Target, DUF943 family protein from Enterobacterales: MAVDRELNFANVAVKHFPLTDNGKVDWWRDHKQILKEKFSIPVPAKNGDWYISVWNYGDGFKAKPNGDIRIFNADTQDMLCFNNDDGKCIDKDLLMRIEGNRDGSVDIQVGDKTIAIKS
Starting binder, a 75-residue minibinder: QYRVEFEPSKDGTSFRLRSKDGSQLDPNSKDSYARFKVAGFGEDNSVEFTAKDGKRYRLSVNFRAQEAFVKEVPQ

A model of the two together, with the target as the first chain:
Amino acid sequence: MAVDRELNFANVAVKHFPLTDNGKVDWWRDHKQILKEKFSIPVPAKNGDWYISVWNYGDGFKAKPNGDIRIFNADTQDMLCFNNDDGKCIDKDLLMRIEGNRDGSVDIQVGDKTIAIKS
Amino acid sequence: QYRVEFEPSKDGTSFRLRSKDGSQLDPNSKDSYARFKVAGFGEDNSVEFTAKDGKRYRLSVNFRAQEAFVKEVPQ
Repeated sequence: MAVDRELNFANVAVKHFPLTDNGKVDWWRDHKQILKEKFSIPVPAKNGDWYISVWNYGDGFKAKPNGDIRIFNADTQDMLCFNNDDGKCIDKDLLMRIEGNRDGSVDIQVGDKTIAIKS
Repeated sequence: QYRVEFEPSKDGTSFRLRSKDGSQLDPNSKDSYARFKVAGFGEDNSVEFTAKDGKRYRLSVNFRAQEAFVKEVPQ
């Protein structure tokens, strides 16, 4: 499992991700403690918001085909690079997003659905 | 919930967003996108805006990853 964080945004690349929506929600419940303890995520912004995006590891890390990953441009939009390292990039294949709010509530986005998580 | 796509300007000072399913930002407009200036984002990399449905939203952007997040602001 690979993790990258910038401000209140975190990206996690995983292998062997559950196929069902319930399995994906259970994955969050099963991993939230280790993500906090080992990887120090999530980290809320001042407004209380935080975001974790879960990506398919896919074919693994590869070099970005063109340019510097820190430049905002369309050519790098389909890849995600970890730790500011343009040799450590994956193709974007989003599996799930987890969004936290100031009131402690959590919403999980899987496909076209949003699933509210009660604490 | 929004999956959004970036379309940056040539000079990198602005960008356009649209939902991937073509909904929500403005289903009744000729344009299926909203425009934002990069300089308008504060230290949390977020900006609040009013969509054409009259509701308030917060757009948060991870510029390095080119990922955007939109949520409704509670009233």

Every structure and binding effect described here is a model prediction, so experiments could show something different.

## Variant 1: F6M and N62D

Following F6M and N62D, the modelled binder–target complex shows improved binding. Both substitutions sit on strands of the binder. F6 lies against the target's F72, and its backbone hydrogen-bonds to Q77; M6 keeps both contacts. N62 rests on the target's F9. D62 stays there and adds a hydrogen bond to N11, although its negative charge sits close to E6. Elsewhere, the binder's R3 now reaches D112 and the backbone of K113. The new polar contacts may help, but the two substitutions are not separated. Both carry forward in the current lead.

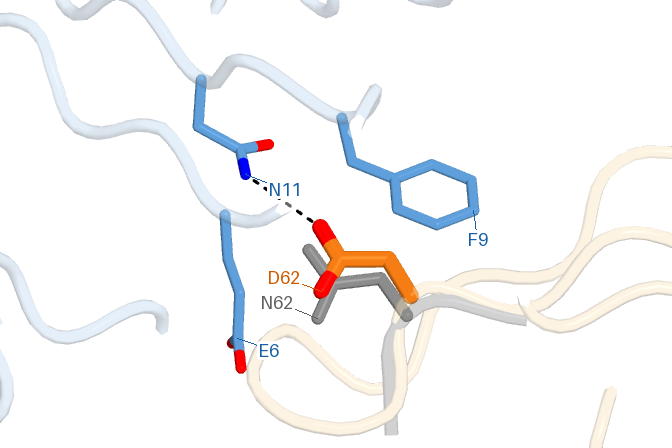
Close-up of N62D, with the old side chain in gray, the new one in orange and target residues E6, F9 and N11 in blue. Only one of the repeated predictions is pictured each time, with dashes for its possible hydrogen bonds; the description keeps to bonds found in a majority of the models.

## Variant 2: R3M and F69D

For R3M with F69D, predicted binding to the target is lower. R3, in a loop near the binder's start, contacts Q109 and D112 and hydrogen-bonds to the backbone of G111 and K113; M3 keeps only a faint contact with G111. On the last strand, F69 sits among the target's F9, Y51 and R97. D69 keeps only Y51 and brings its negative charge close to E99. Swapping an aromatic ring for an acid here probably accounts for some of the predicted loss, though losing R3 may contribute. The current lead stays as it was.

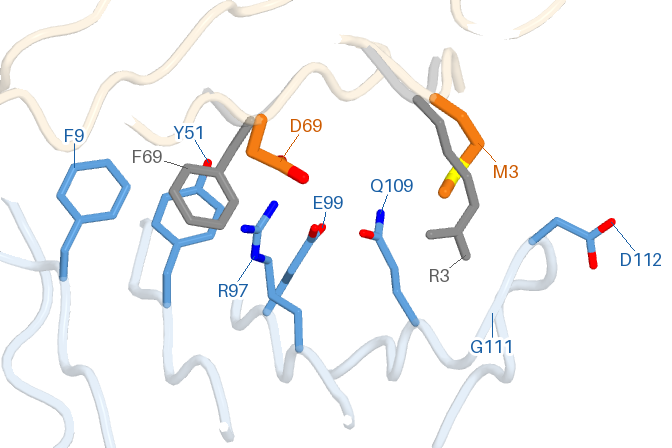
Close-up of F69D and R3M, with target residues including F9, Y51, R97, E99 and D112.

## Variant 3: R3E and D44P

In our computational screen, R3E with D44P is predicted to leave binding roughly unchanged. Both positions are in binder loops, and both lose their target contacts. E3 gives up everything R3 holds around D112, while P44 gives up contact with A45 and N47 and hydrogen bonds to the backbone of K46 and N47. M6 also loses F72, and N45 loses F9. In partial exchange, the binder's R64 hydrogen-bonds to N84 and to the backbone of R5. These gains may offset some of the losses, but the contacts do not settle it. Neither substitution is kept.

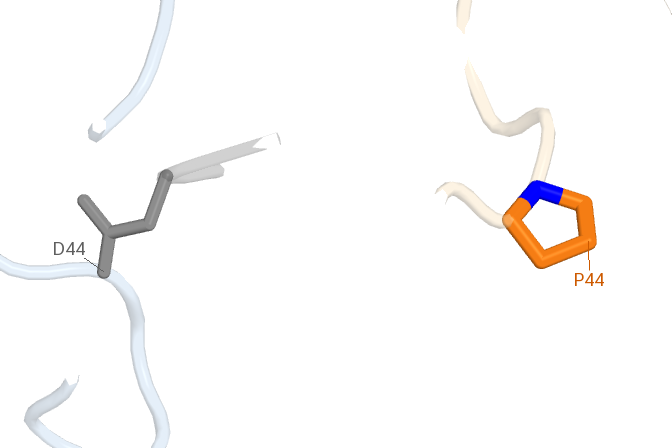
Close-up of D44P, with the old binder laid onto the new pose and no target residue close enough to be drawn.

## Variant 4: R64V and A65K

Following R64V and A65K, the modelled binder–target complex shows essentially unchanged binding. These neighbours sit in the loop before the last strand. R64 forms salt bridges with the target's D4 and E6, whereas V64 only grazes E6 and I69. K65 forms its own salt bridge with D4, touches L80 and hydrogen-bonds to the backbone of C81, while keeping the backbone hydrogen bond to K92 that A65 makes. The new lysine plausibly makes up for the lost arginine by keeping a positive charge near D4. The current lead retains R64 and A65.

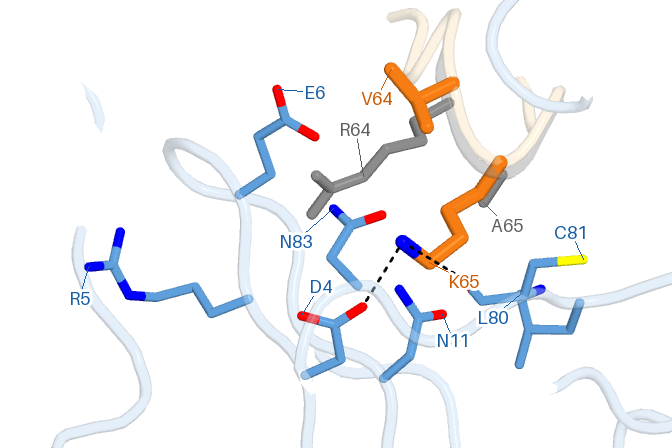
Close-up of A65K and R64V, with target residues including D4, E6, L80 and C81.

## Variant 5: Q1R and M6F

For Q1R with M6F, predicted binding to the target is lower. Q1, at the very start of the binder, has little contact with the target; R1 forms a salt bridge with D107. M6F restores the starting residue, and F6 makes the same contacts as M6: the side chain against F72 and the backbone to Q77. Nearby, R3 exchanges its hydrogen bond to the backbone of K113 for a salt bridge with D112. The listed contacts do not explain the drop, and the pairing leaves its source open. M6 stays in the current lead.

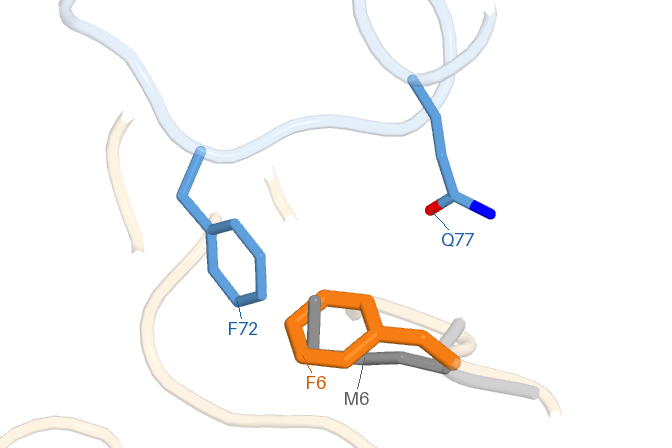
Close-up of M6F, with target residues F72 and Q77.

## Variant 6: V61A

In our computational screen, V61A is predicted to leave binding about the same. Position 61 is on a binder strand, and both valine and alanine make only slight contact with the target's F9. Some contacts shift elsewhere: N45 gains a hydrogen bond to N8, while D44 loses A45 and K71 loses its close approach to D49. Trimming a side chain that hardly meets the target probably costs little. The current lead keeps V61.

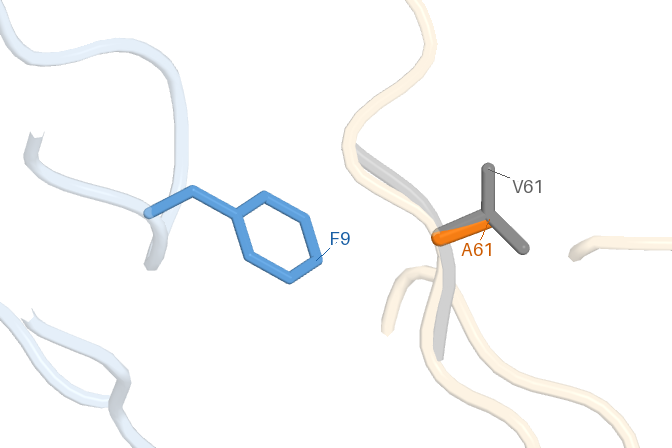
Close-up of V61A, with target residue F9.

## Variant 7: D62S and F69I

Following D62S and F69I, the modelled binder–target complex shows impaired binding. D62 touches F9 and hydrogen-bonds to N11; S62 still touches F9 but hydrogen-bonds to E6 instead. I69 stays beside F9, Y51 and R97, as F69 does, but without an aromatic ring. The binder's R64 loses its salt bridge with E6, and N45 loses F9. Losing the ring among the target's aromatic residues may matter, but D62S changes at the same time. The current lead is unchanged.

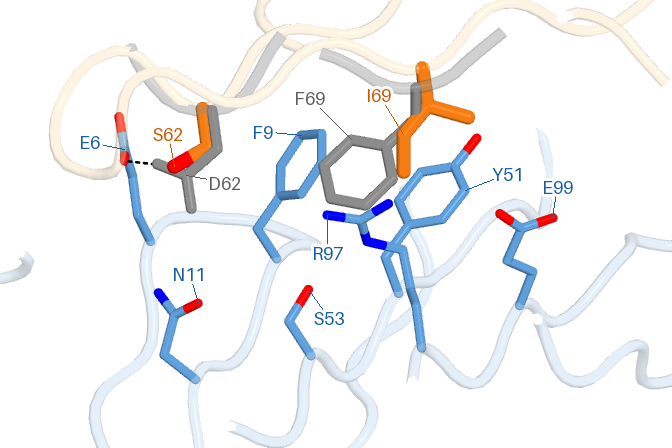
Close-up of F69I and D62S, with target residues including E6, F9, N11, Y51 and R97.

## Variant 8: D44T

For D44T, predicted binding to the target is steady. The loop residue D44 touches A45 and N47 and hydrogen-bonds to the backbone of K46 and N47. T44 keeps none of this and makes only slight contact with N8. The aspartate's polar contacts therefore seem to add little to predicted binding, perhaps because water can satisfy the same groups when they are unpaired. D44 remains in the current lead.

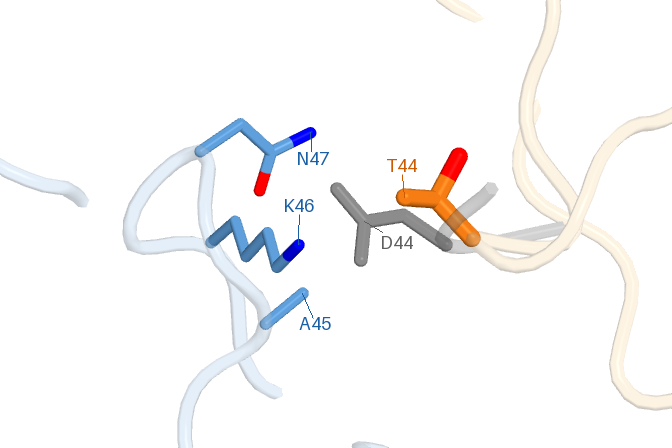
Close-up of D44T, with target residues A45, K46 and N47.

## Variant 9: A34I and E67Q

In our computational screen, A34I with E67Q is predicted to strengthen binding. Position 34, on a binder strand, has no steady target contact with either residue. On the last strand, E67 touches W55 and forms salt bridges with K92 and R97; Q67 keeps W55 and hydrogen-bonds to R97. F69 gains contact with E99 and R64 gains a hydrogen bond to N84, but R58 loses its salt bridge with D49. The contacts alone do not account for the gain, and neither substitution can be credited by itself. Both join the current lead.

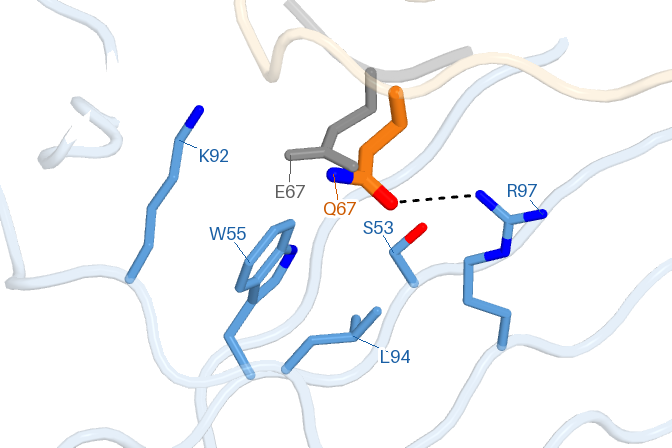
Close-up of E67Q, with target residues S53, W55, K92, L94 and R97.

## Variant 10: P8K and R64Q

Following P8K and R64Q, the modelled binder–target complex shows impaired binding. P8, on the first strand, lies against F72, N73 and Q77. K8 leaves them and sits by R70, another positive charge. In the loop, Q64 replaces R64's salt bridges to D4 and E6 with hydrogen bonds to D4 and the backbone of C81. The whole binder also shifts, and V38 and F63 lose F72. Losing the nonpolar contact at position 8 may contribute, but so may the change at 64. The current lead keeps P8 and R64.

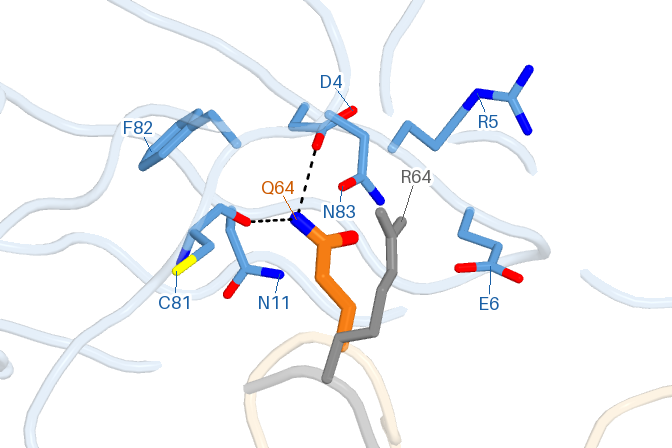
Close-up of R64Q, with target residues including D4, E6 and C81.

## Variant 11: P8R and K71R

For P8R with K71R, predicted binding to the target is lower. R8 has no steady target contact, so P8's place against F72 is lost. On the last strand, K71 forms a salt bridge with D49 and hydrogen-bonds to N101 and the backbone of G100. R71 keeps these and adds salt bridges with E99 and D107. The binder shifts again, and V38 and F63 part from F72. Since R71 holds its contacts, the loss at position 8 is the likelier cause, though this pairing cannot prove it. Neither arginine is adopted.

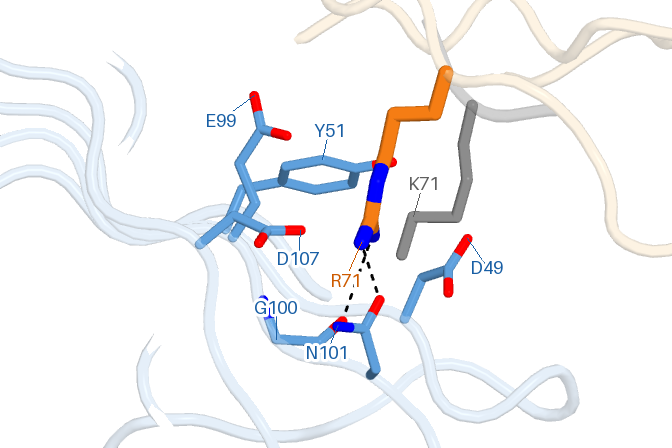
Close-up of K71R, with target residues including D49, Y51, E99 and D107.

## Variant 12: S9L and G12A

In our computational screen, S9L with G12A is predicted to weaken binding sharply. Both positions are in the loop after the first strand. S9 brushes N73 and A74, and G12 brushes F72 and N73; L9 and A12 have no steady contact. R58 even regains its salt bridge with D49. The lost contacts are too slight to explain so large a drop. The added bulk might disturb the loop, but that is only a possibility. The current lead keeps S9 and G12.

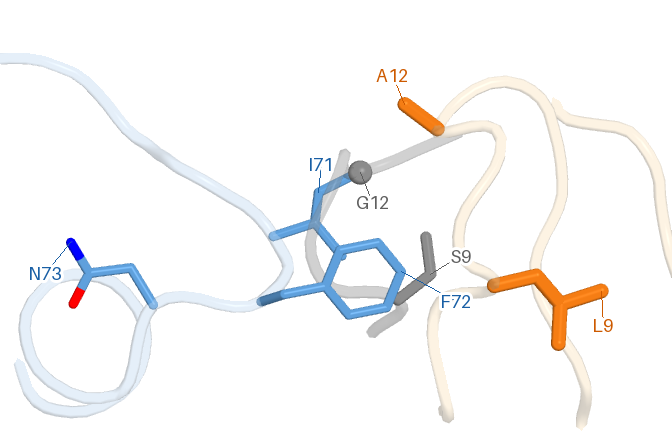
Close-up of S9L and G12A, with target residues I71, F72 and N73.

## Variant 13: Q66G and F69R

Following Q66G and F69R, the modelled binder–target complex shows severely impaired binding. Both are on the last strand. Q66 lies against F72 and Q77, while G66, with no side chain, only grazes F72 and K92. R69 still reaches F9, Y51, R97 and E99, and forms a salt bridge with E99, but its charge sits close to R97. F15 and V38 lose F72 as well. Repulsion from R97 may contribute, alongside the loss of Q66's side chain. The current lead stands.

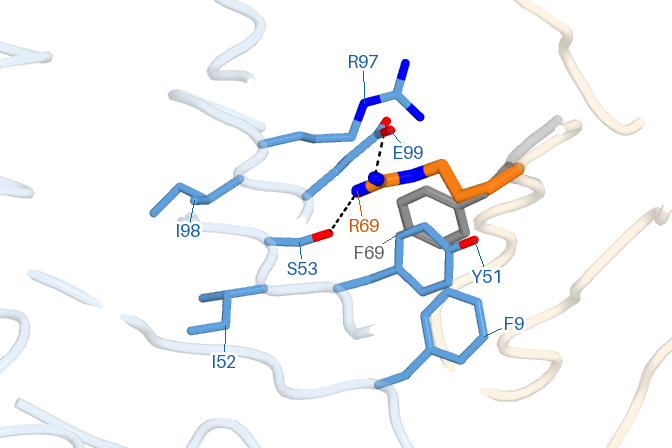
Close-up of F69R, with target residues including F9, Y51, R97 and E99.

## Variant 14: G12A and R64L

For G12A with R64L, predicted binding to the target is far lower. A12 now touches F72, but P8 and V38 lose it. L64 lies against D4, R5 and E6 without R64's salt bridges or its hydrogen bond to N84. An uncharged side chain beside two acids is probably a poor exchange, but G12A may share the cost. Neither substitution is carried forward.

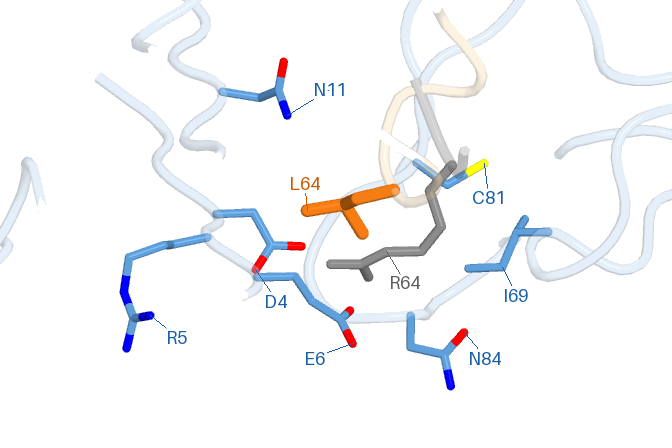
Close-up of R64L, with target residues including D4, R5, E6 and N84.

## Variant 15: V61L and R64L

In our computational screen, V61L with R64L is predicted to weaken binding strongly. L61 reaches F72, which V61 does not, while L64 again touches D4, R5 and E6 without salt bridges. N45 loses F9, F69 loses E99, and A68 loses its backbone hydrogen bond to R97. Missing charge pairing at 64 is again a plausible cause, but the larger side chain at 61 could also contribute. V61 and R64 remain in the current lead.

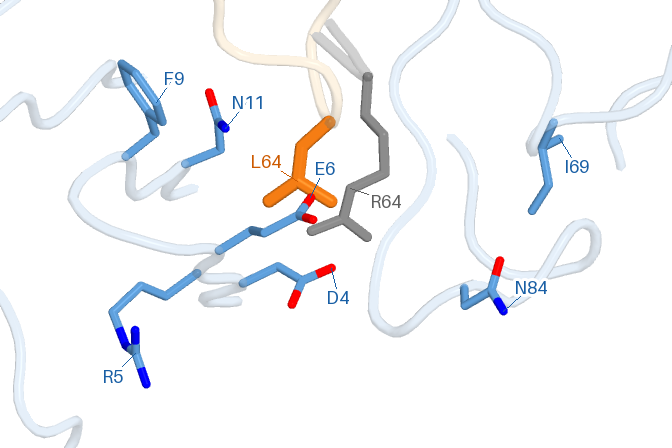
Close-up of R64L, with target residues including D4, R5, E6 and F9.

## Variant 16: V61A

Following V61A, now tried in the updated lead, the modelled binder–target complex shows much the same binding. As before, both valine and alanine make only slight contact with F9, and no other contact changes. The position appears to tolerate a smaller side chain, probably because it contributes so little directly. V61 stays.

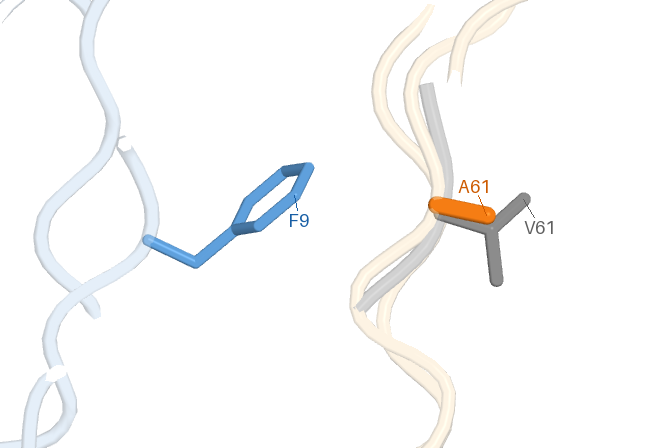
Close-up of V61A in the updated lead, with target residue F9.

## Variant 17: D44F

For D44F, predicted binding to the target is higher. In this lead, the loop residue D44 only grazes L7 and F9. F44 settles against L7, A45 and K46. R58 regains its salt bridge with D49, and hydrogen bonds appear from Q66 to T76 and from Q67 to S53. The larger, nonpolar ring probably gains contact that aspartate, threonine and proline cannot provide. As the only substitution here, D44F earns the credit and enters the lead.

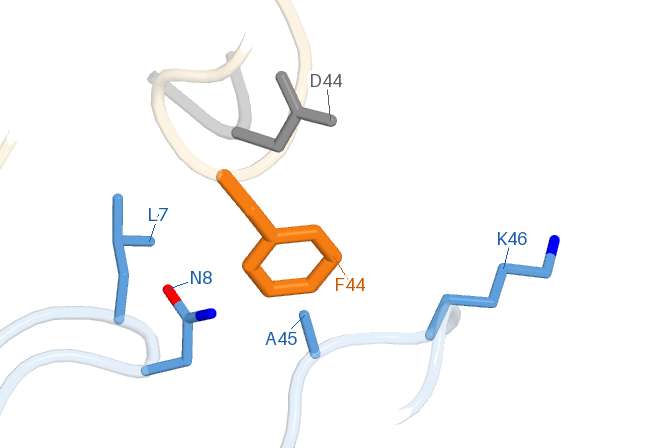
Close-up of D44F, with target residues L7, N8, A45 and K46.

## The final design

The final design carries F6M, A34I, D44F, N62D and E67Q, and its predicted binding is far better than the starting binder's.

Final binder: QYRVEMEPSKDGTSFRLRSKDGSQLDPNSKDSYIRFKVAGFGEFNSVEFTAKDGKRYRLSVDFRAQQAFVKEVPQ

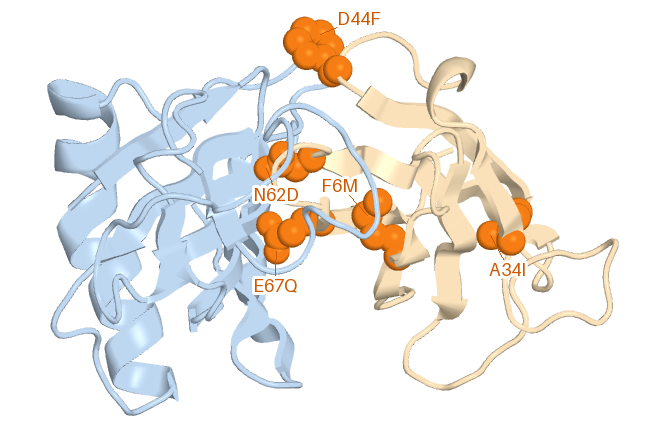
The whole final complex, with the target in pale blue, the binder in pale orange and the side chains that differ from the start as orange spheres.

## What this target wants from a binder

The predictions favor a nonpolar cluster around the target's F72, built from M6, P8, F15, V38 and F63, with Q66 alongside. Lysine or arginine at position 8 loses this contact in variants that are predicted to do worse, though always with a second substitution. F15, V38 and F63 are never varied, so their importance is inferred from contacts alone.

Position 69 favors phenylalanine, set among the target's F9, Y51, R97 and E99. Aspartate, isoleucine and arginine there all come with a predicted loss, again never alone. Nearby, K71 suits the acidic D49, and Q67 pairs with S53 and R97.

The target's D4 and E6 call for a positive charge, which R64 supplies. Leucine or glutamine there accompanies a predicted drop in binding, while valine is tolerated when K65 provides a charge instead. Position 44 gives the clearest lesson: a large aromatic side chain is favored against L7, A45 and K46, while the smaller threonine and proline bring no predicted gain.

Position 61 accepts alanine. The loop at S9 and G12 is best left alone, since both variants that alter it are predicted to fare much worse, for reasons the contacts do not reveal.